Heavy- and Light-Chain Swaps in an Antibody Fv Against a Bacterial Assembly Protease

The target is the beta-barrel assembly-enhancing protease from Burkholderia cepacia, possibly just one domain of it. Residues are numbered sequentially along each chain.

Target: MLQEALREQYSWVNTPAARFPETDFVCHPLDLPPPSAEAAEWFDLALSKSRGQEQEMAYVEAATRGHWRAAARLASAALDDEDWEAAQPVIAWLLKHQIPSGYAKLAELLAATSAYDGAPVAESTQSMVTSLRWRAAQLGDPVALAEMSRHFARQGRTELAADLLACAQRQNPDIR

Starting antibody, heavy then light: VH: QVQLQESGPGLVKPSQTLSLTCTVSAYLNIIFILYNWIRQHPGKGLEWIGYISIIENTNYNPSLKSRVTISRDTSKNQFSLKLSSVTAADTAVYYCARSHIHDPFGSWGQGTTLTVSS VL: DIQMTQSPSSLSASVGDRVTITCRASQNIYSNFAWYQQKPGKVPKPLIYSASSLLSGVPSRFSGSGSGTDFTLTISSLQPEDVATYFCHQTYYYPFTFGAGTKLELK

The structures and binding effects described here all come from computation; none has been measured in an experiment.

1. Is the heavy H100F + light Y93D variant a stronger or weaker binder than the starting design, our first incumbent? Much weaker, by prediction, so the incumbent stays. Its heavy H100 side chain hydrogen-bonds to the target's T113 and to the backbone of T113 and S114, while light Y93 packs against target N14 and P16. With both swaps, the model cannot place the binder confidently. A likely factor is that phenylalanine cannot hydrogen-bond and aspartate offers no aromatic surface, but the two effects are not separated.

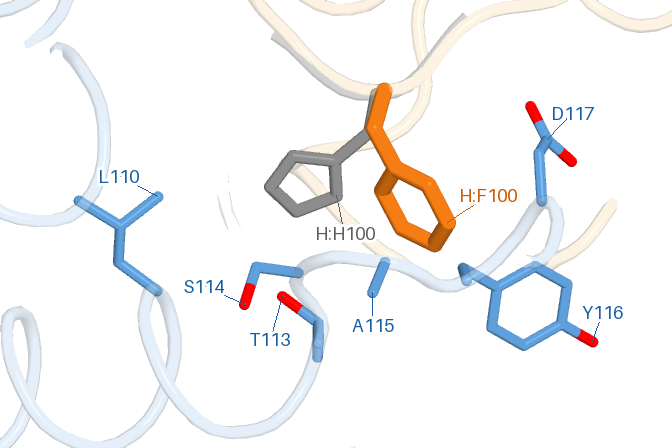
Heavy H100F laid onto the earlier design's pose, with the old side chain in gray, the new one in orange and target residues, including L110, T113 and S114, in blue. Here and below, any dashes link polar atoms that lie close in one sampled model; a bond that most other predictions lack is treated as absent in the text.

2. Would heavy F32L + light Y94P strengthen how the binder grips the target? No, the grip is predicted to weaken greatly, and the incumbent is kept. Heavy F32 packs against three target leucines, L106, L109 and L110; light Y94 only grazes N14. The variant again has no trustworthy placement. Leucine is still greasy but smaller and not aromatic, so poorer filling of the leucine patch may contribute. The proline swap could matter too.

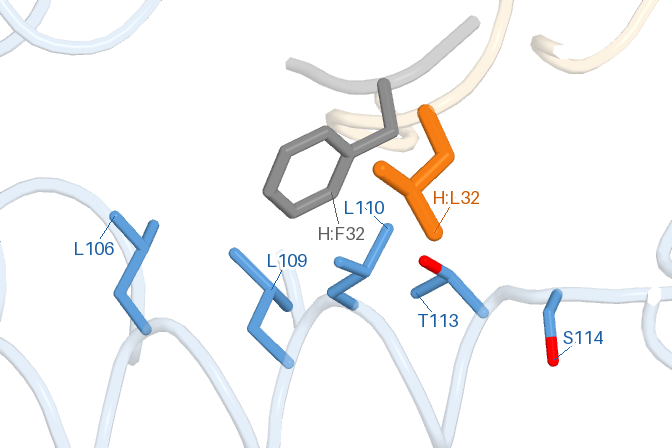
Heavy F32L laid onto the earlier design's pose, near target L106, L109 and L110.

3. Is binding gained or reduced with heavy I30V + heavy G106Y? Gained, according to the model, and this variant becomes the new incumbent. V30 keeps the contacts I30 had with target W84 and T113. At 106, glycine touches nothing steadily, whereas tyrosine packs against A119 and P120. That added aromatic surface plausibly helps, though the swaps were made together and a few contacts elsewhere are lost, such as heavy I31 on L6.

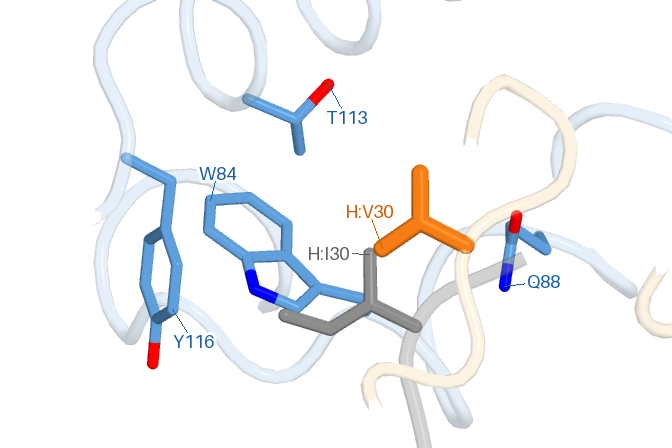
Heavy I30V beside target W84, Q88, T113 and Y116.

4. Is heavy I31S + heavy Y106K + light N32S bad news for the binding of the binder, if you don't mind my asking? Yes, very bad news in the predictions; the incumbent remains. Heavy I31 packs against target Y10 and V13. S31 gives that up, though it gains a side-chain hydrogen bond to Q88 and its backbone still bonds to the target. K106 loses the packing on P120, and light S32 loses N32's hydrogen bond to S124. Small or charged side chains probably suit the two greasy spots poorly, but the blame cannot be divided.

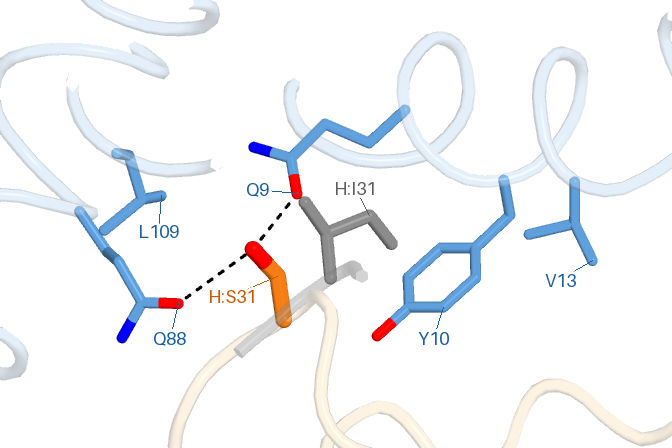
Heavy I31S with target Q9, Y10, V13, Q88 and L109.

5. Would swapping the incumbent for the heavy N29T + heavy I55M + heavy D103Y variant improve our hit against the target? No, it is a large predicted setback, and the incumbent holds. There, N29 hydrogen-bonds to target E85, I55 packs against L6, R7 and Y10, and D103 sits only loosely near P120 and A122. No confident placement exists for the variant, so its contacts cannot show which swap does the harm.

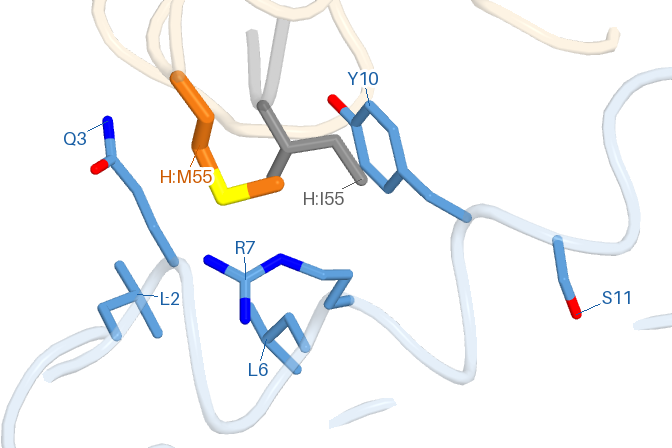
Heavy I55M laid onto the earlier design's pose, near target L2, Q3, L6, R7, Y10 and S11.

6. What is the impact of heavy I55V + light Y49R on the binding strength of this binder? Predicted strength drops sharply, so the incumbent is unchanged. The slightly smaller V55 still packs against target L6 and R7 but loses Y10. Light Y49 packs against P120 and A122; R49 keeps A122 and hydrogen-bonds to the backbone of P120 instead. Heavy Y106 and light L55 also lose their packing on P120. Charge in this mostly apolar corner may be costly, but V55 could share the blame.

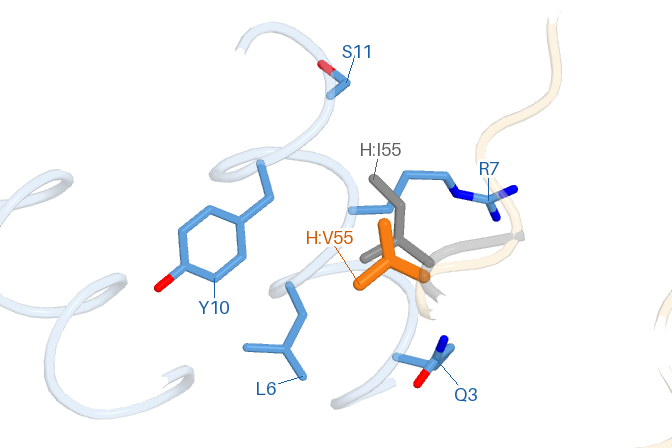
Heavy I55V with target Q3, L6, R7, Y10 and S11.

7. Is the heavy Y106T + light Y93F variant a stronger or weaker binder than the incumbent? Much weaker, the model says, and it is not carried forward. T106 gains a hydrogen bond to target D117 but loses tyrosine's packing on A119 and P120. Light F93 still packs against P16 but no longer against T15. Heavy H102 also loses its hydrogen bond to R19. Threonine is probably too small to cover the surface that tyrosine does, though the light-chain swap may contribute.

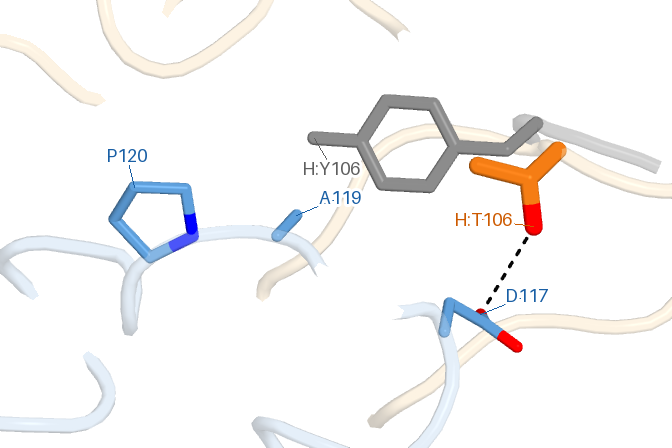
Heavy Y106T with target D117, A119 and P120.

8. Would heavy S53N + heavy I54Y + light N32D strengthen the hold on the target? Yes, binding is predicted to strengthen, and this variant becomes the incumbent. Y54 packs against target Q88, where I54 had only a loose contact. Light D32 keeps the hydrogen bond to S124 and adds a salt bridge with R19, a sensible pairing of opposite charges. N53 merely brushes N14. Heavy H102 loses its packing on S124 and M128, so the gain has a price, and no single swap can claim it.

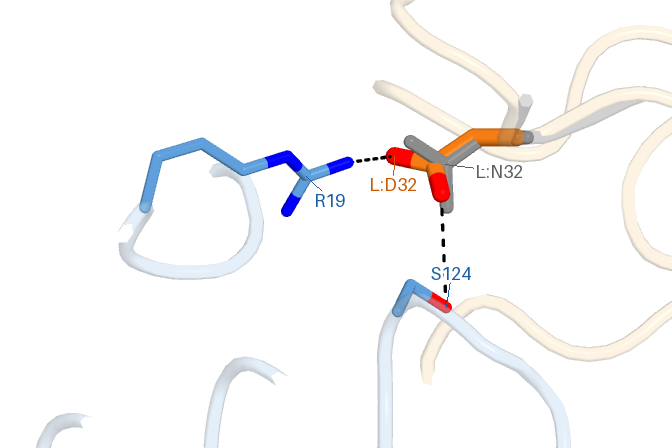
Light N32D with target R19 and S124.

9. Is binding gained or reduced with heavy Y54R + light Y92E? Reduced, and by a wide margin in the predictions; the incumbent stays. On paper the contacts look attractive: R54 forms a salt bridge with target E85 and still packs against Q88, while light E92 pairs with R19. In exchange, E92 gives up tyrosine's packing on P16, and light L55 loses P120. These modest losses do not really explain so large a drop.

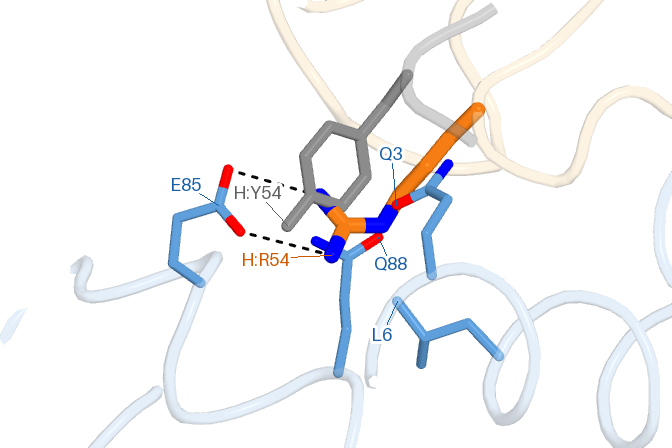
Heavy Y54R with target Q3, L6, E85 and Q88.

10. May I ask whether heavy N29K + light D32Q is bad news for binding? No, it's good news: predicted binding improves, and the variant is the new incumbent. K29 keeps its place against target E85 and its backbone bond to Q88, but exchanges a neutral hydrogen bond for a salt bridge. Light Q32 gives up the salt bridge with R19, keeping a hydrogen bond to it and packing against S124. Heavy H102 regains contact with S124. The lysine's charge match with E85 is a reasonable part of the explanation, though not an isolated one.

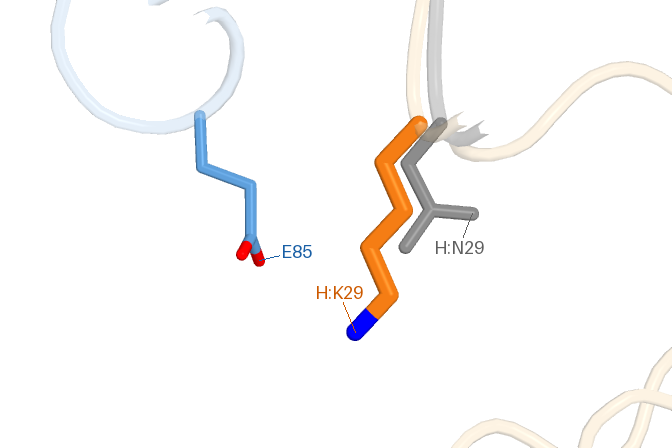
Heavy N29K with target E85.

11. Would moving from the incumbent to the heavy I101L + heavy H102K variant improve our hit? No, it is predicted to be a large setback, and the incumbent stays. I101 packs against target N14, L110 and M128; L101 keeps only L110 and picks up V13. H102 hydrogen-bonds to R19, S124 and T125, while K102 reaches the backbone of N14 and T15 instead. Lysine's positive charge may be unwelcome near R19, but the two swaps cannot be told apart.

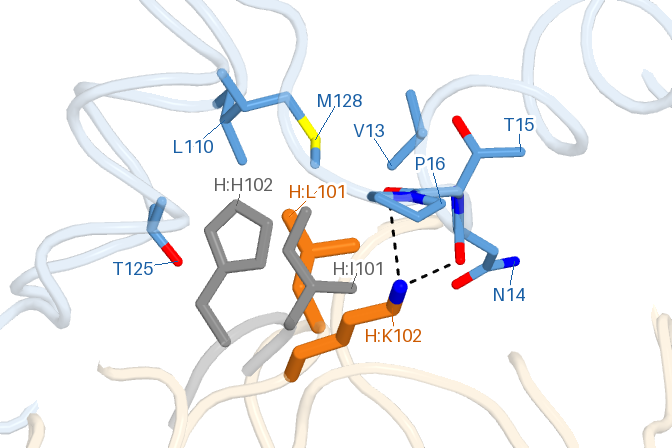
Heavy H102K and I101L with target V13, N14, T15, P16, L110, T125 and M128.

12. How do heavy F32L + light S31I + light Y93F affect binding strength? It decreases greatly in the predictions, leaving the incumbent in place. The binder shifts on the target. L32 packs against L6, L109 and L110 but loses V13 and L106, which F32 had covered. Light F93 loses its steady contacts with T15 and P16, while light I31 gains packing on S124. The smaller side chain at heavy 32 may loosen the fit, with the other swaps possibly adding to it.

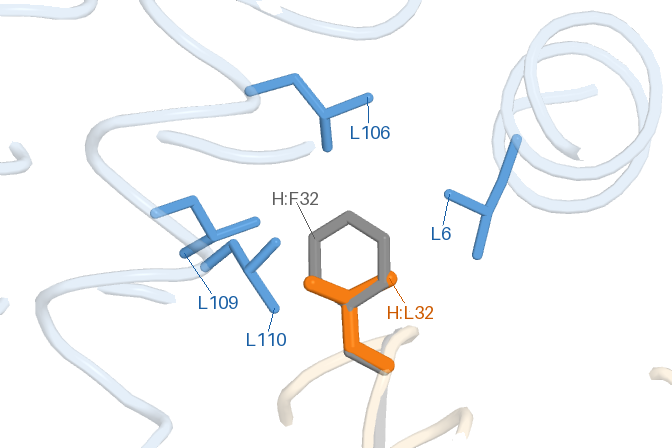
Heavy F32L, the old binder laid onto the new pose, with target L6, L106, L109 and L110.

13. Is the heavy F32M + heavy Y54Q + heavy H100N variant stronger or weaker than the incumbent? Much weaker, as modelled, so it is set aside. The incumbent has F32 against V13 and the leucines, Y54 packing on and hydrogen-bonding to Q88, and H100 hydrogen-bonding to T113. The variant yields no dependable placement. Two of the swaps remove aromatic side chains that cover target surface, which may hurt, but nothing separates them from H100N.

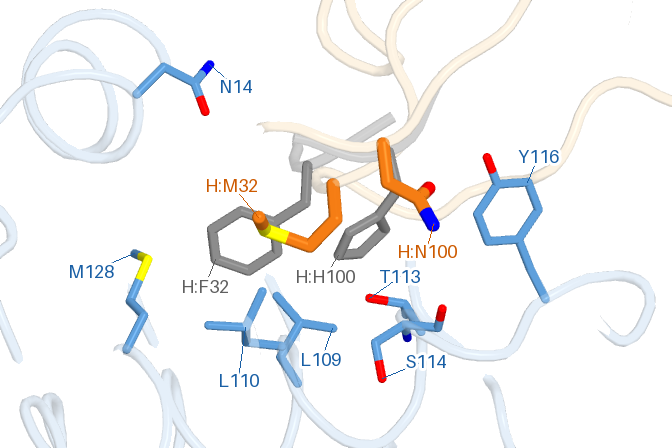
Heavy F32M and H100N laid onto the earlier design's pose, near target residues including L109, L110, T113 and S114.

14. Would heavy H100F + heavy I101G + light Q32D tighten the grip? No, the grip is predicted to weaken greatly, and the incumbent remains. F100 still packs against target T113 and S114, and adds L110, but H100's hydrogen bonds are gone. G101 has no side chain to fill I101's place and touches nothing steadily. Light D32 forms a salt bridge with R19 but loses packing on S124. Lost polar contacts and lost greasy surface are both plausible causes.

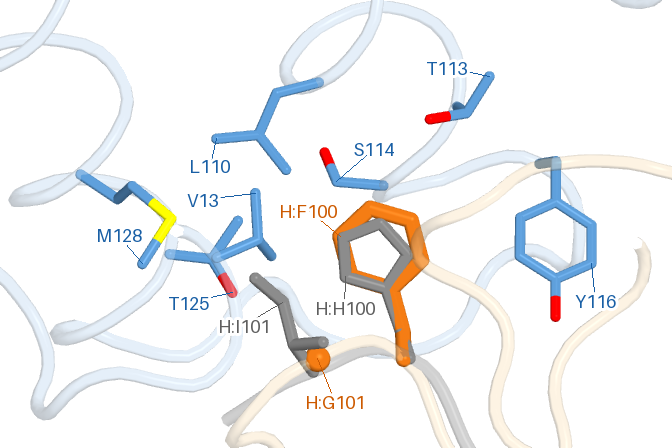
Heavy H100F and I101G with target V13, L110, T113, S114, Y116, T125 and M128.

15. Is binding gained or reduced with heavy I31R + heavy Y51G? Reduced, heavily so in the model, and the incumbent is retained. The binder settles in a different arrangement, where R31 forms salt bridges with the target's E56, D81 and D83. I31's packing on Y10 and L109 is gone, as is the hydrogen bond from Y51 to N14. A charged side chain probably fits I31's greasy surroundings badly, although removing Y51 may also help dislodge the binder.

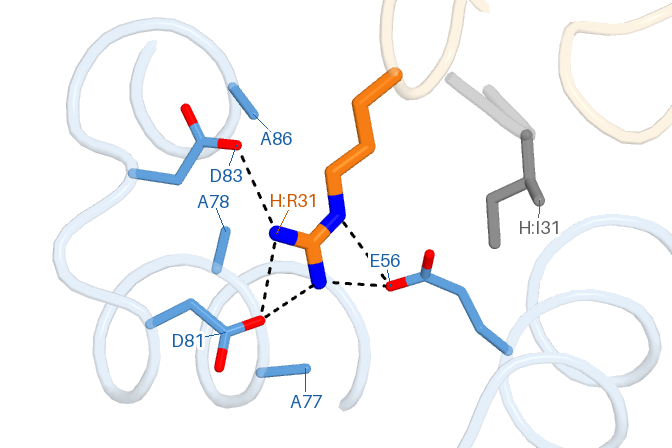
Heavy I31R, the old binder laid onto the new pose, with target E56, A77, A78, D81, D83 and A86.

16. Could I ask, lastly, whether heavy V30Q + heavy I33L is bad news for binding? Yes, seriously bad news by prediction, and the incumbent stands. V30 packs against target W84 and T113; Q30 packs against P89 instead. Position 33 has no steady target contact before or after. Heavy K29 loses its salt bridge with E85, and L28 its packing on Y116. Polar glutamine is probably a poor match for valine's site, but an indirect effect of I33L cannot be excluded.

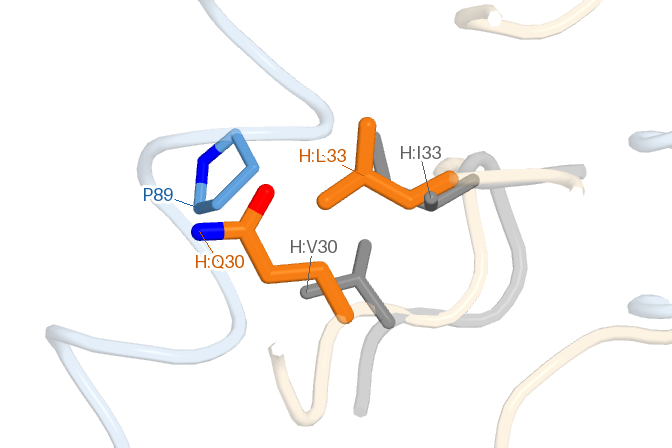
Heavy V30Q and I33L, the old binder laid onto the new pose, with target P89.

The overall best is the heavy N29K + light D32Q variant, predicted to bind far better than the starting design. It differs from the start by heavy N29K, I30V, S53N, I54Y and G106Y, and light N32Q.

Final antibody, heavy then light: VH: QVQLQESGPGLVKPSQTLSLTCTVSAYLKVIFILYNWIRQHPGKGLEWIGYINYIENTNYNPSLKSRVTISRDTSKNQFSLKLSSVTAADTAVYYCARSHIHDPFYSWGQGTTLTVSS VL: DIQMTQSPSSLSASVGDRVTITCRASQNIYSQFAWYQQKPGKVPKPLIYSASSLLSGVPSRFSGSGSGTDFTLTISSLQPEDVATYFCHQTYYYPFTFGAGTKLELK

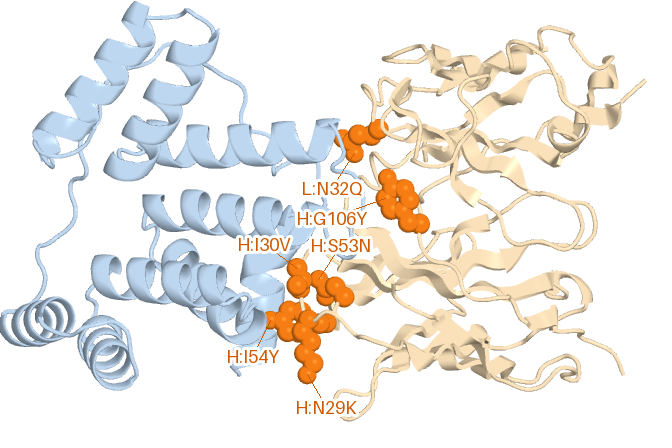
The whole final complex, target in pale blue and binder in pale orange, with side chains that differ from the start as orange spheres.

What does this target want from a binder? The predictions favor a greasy core on the heavy chain: valine or isoleucine at 30 against W84 and T113, isoleucine at 31 near Y10 and L109, phenylalanine at 32 over V13 and the leucines, and isoleucine at 55 and 101. Even similar greasy replacements at 32, 55 and 101 appear only in losing variants. Around that core, they favor histidine at heavy 100 and 102 for hydrogen bonds, lysine at 29 to pair with E85, and tyrosine at 54 and 106 to cover Q88 and the A119–P120 surface. On the light chain, tyrosine at 49 and 93 looks worth keeping, and glutamine at 32 serves R19 and S124 well.

The predictions advise against polar or charged side chains in the greasy core, small or charged ones at heavy 106, and trading packing for a new salt bridge on the assumption that charge will pay. Every variant combined swaps, so these are leanings for each position, not isolated effects.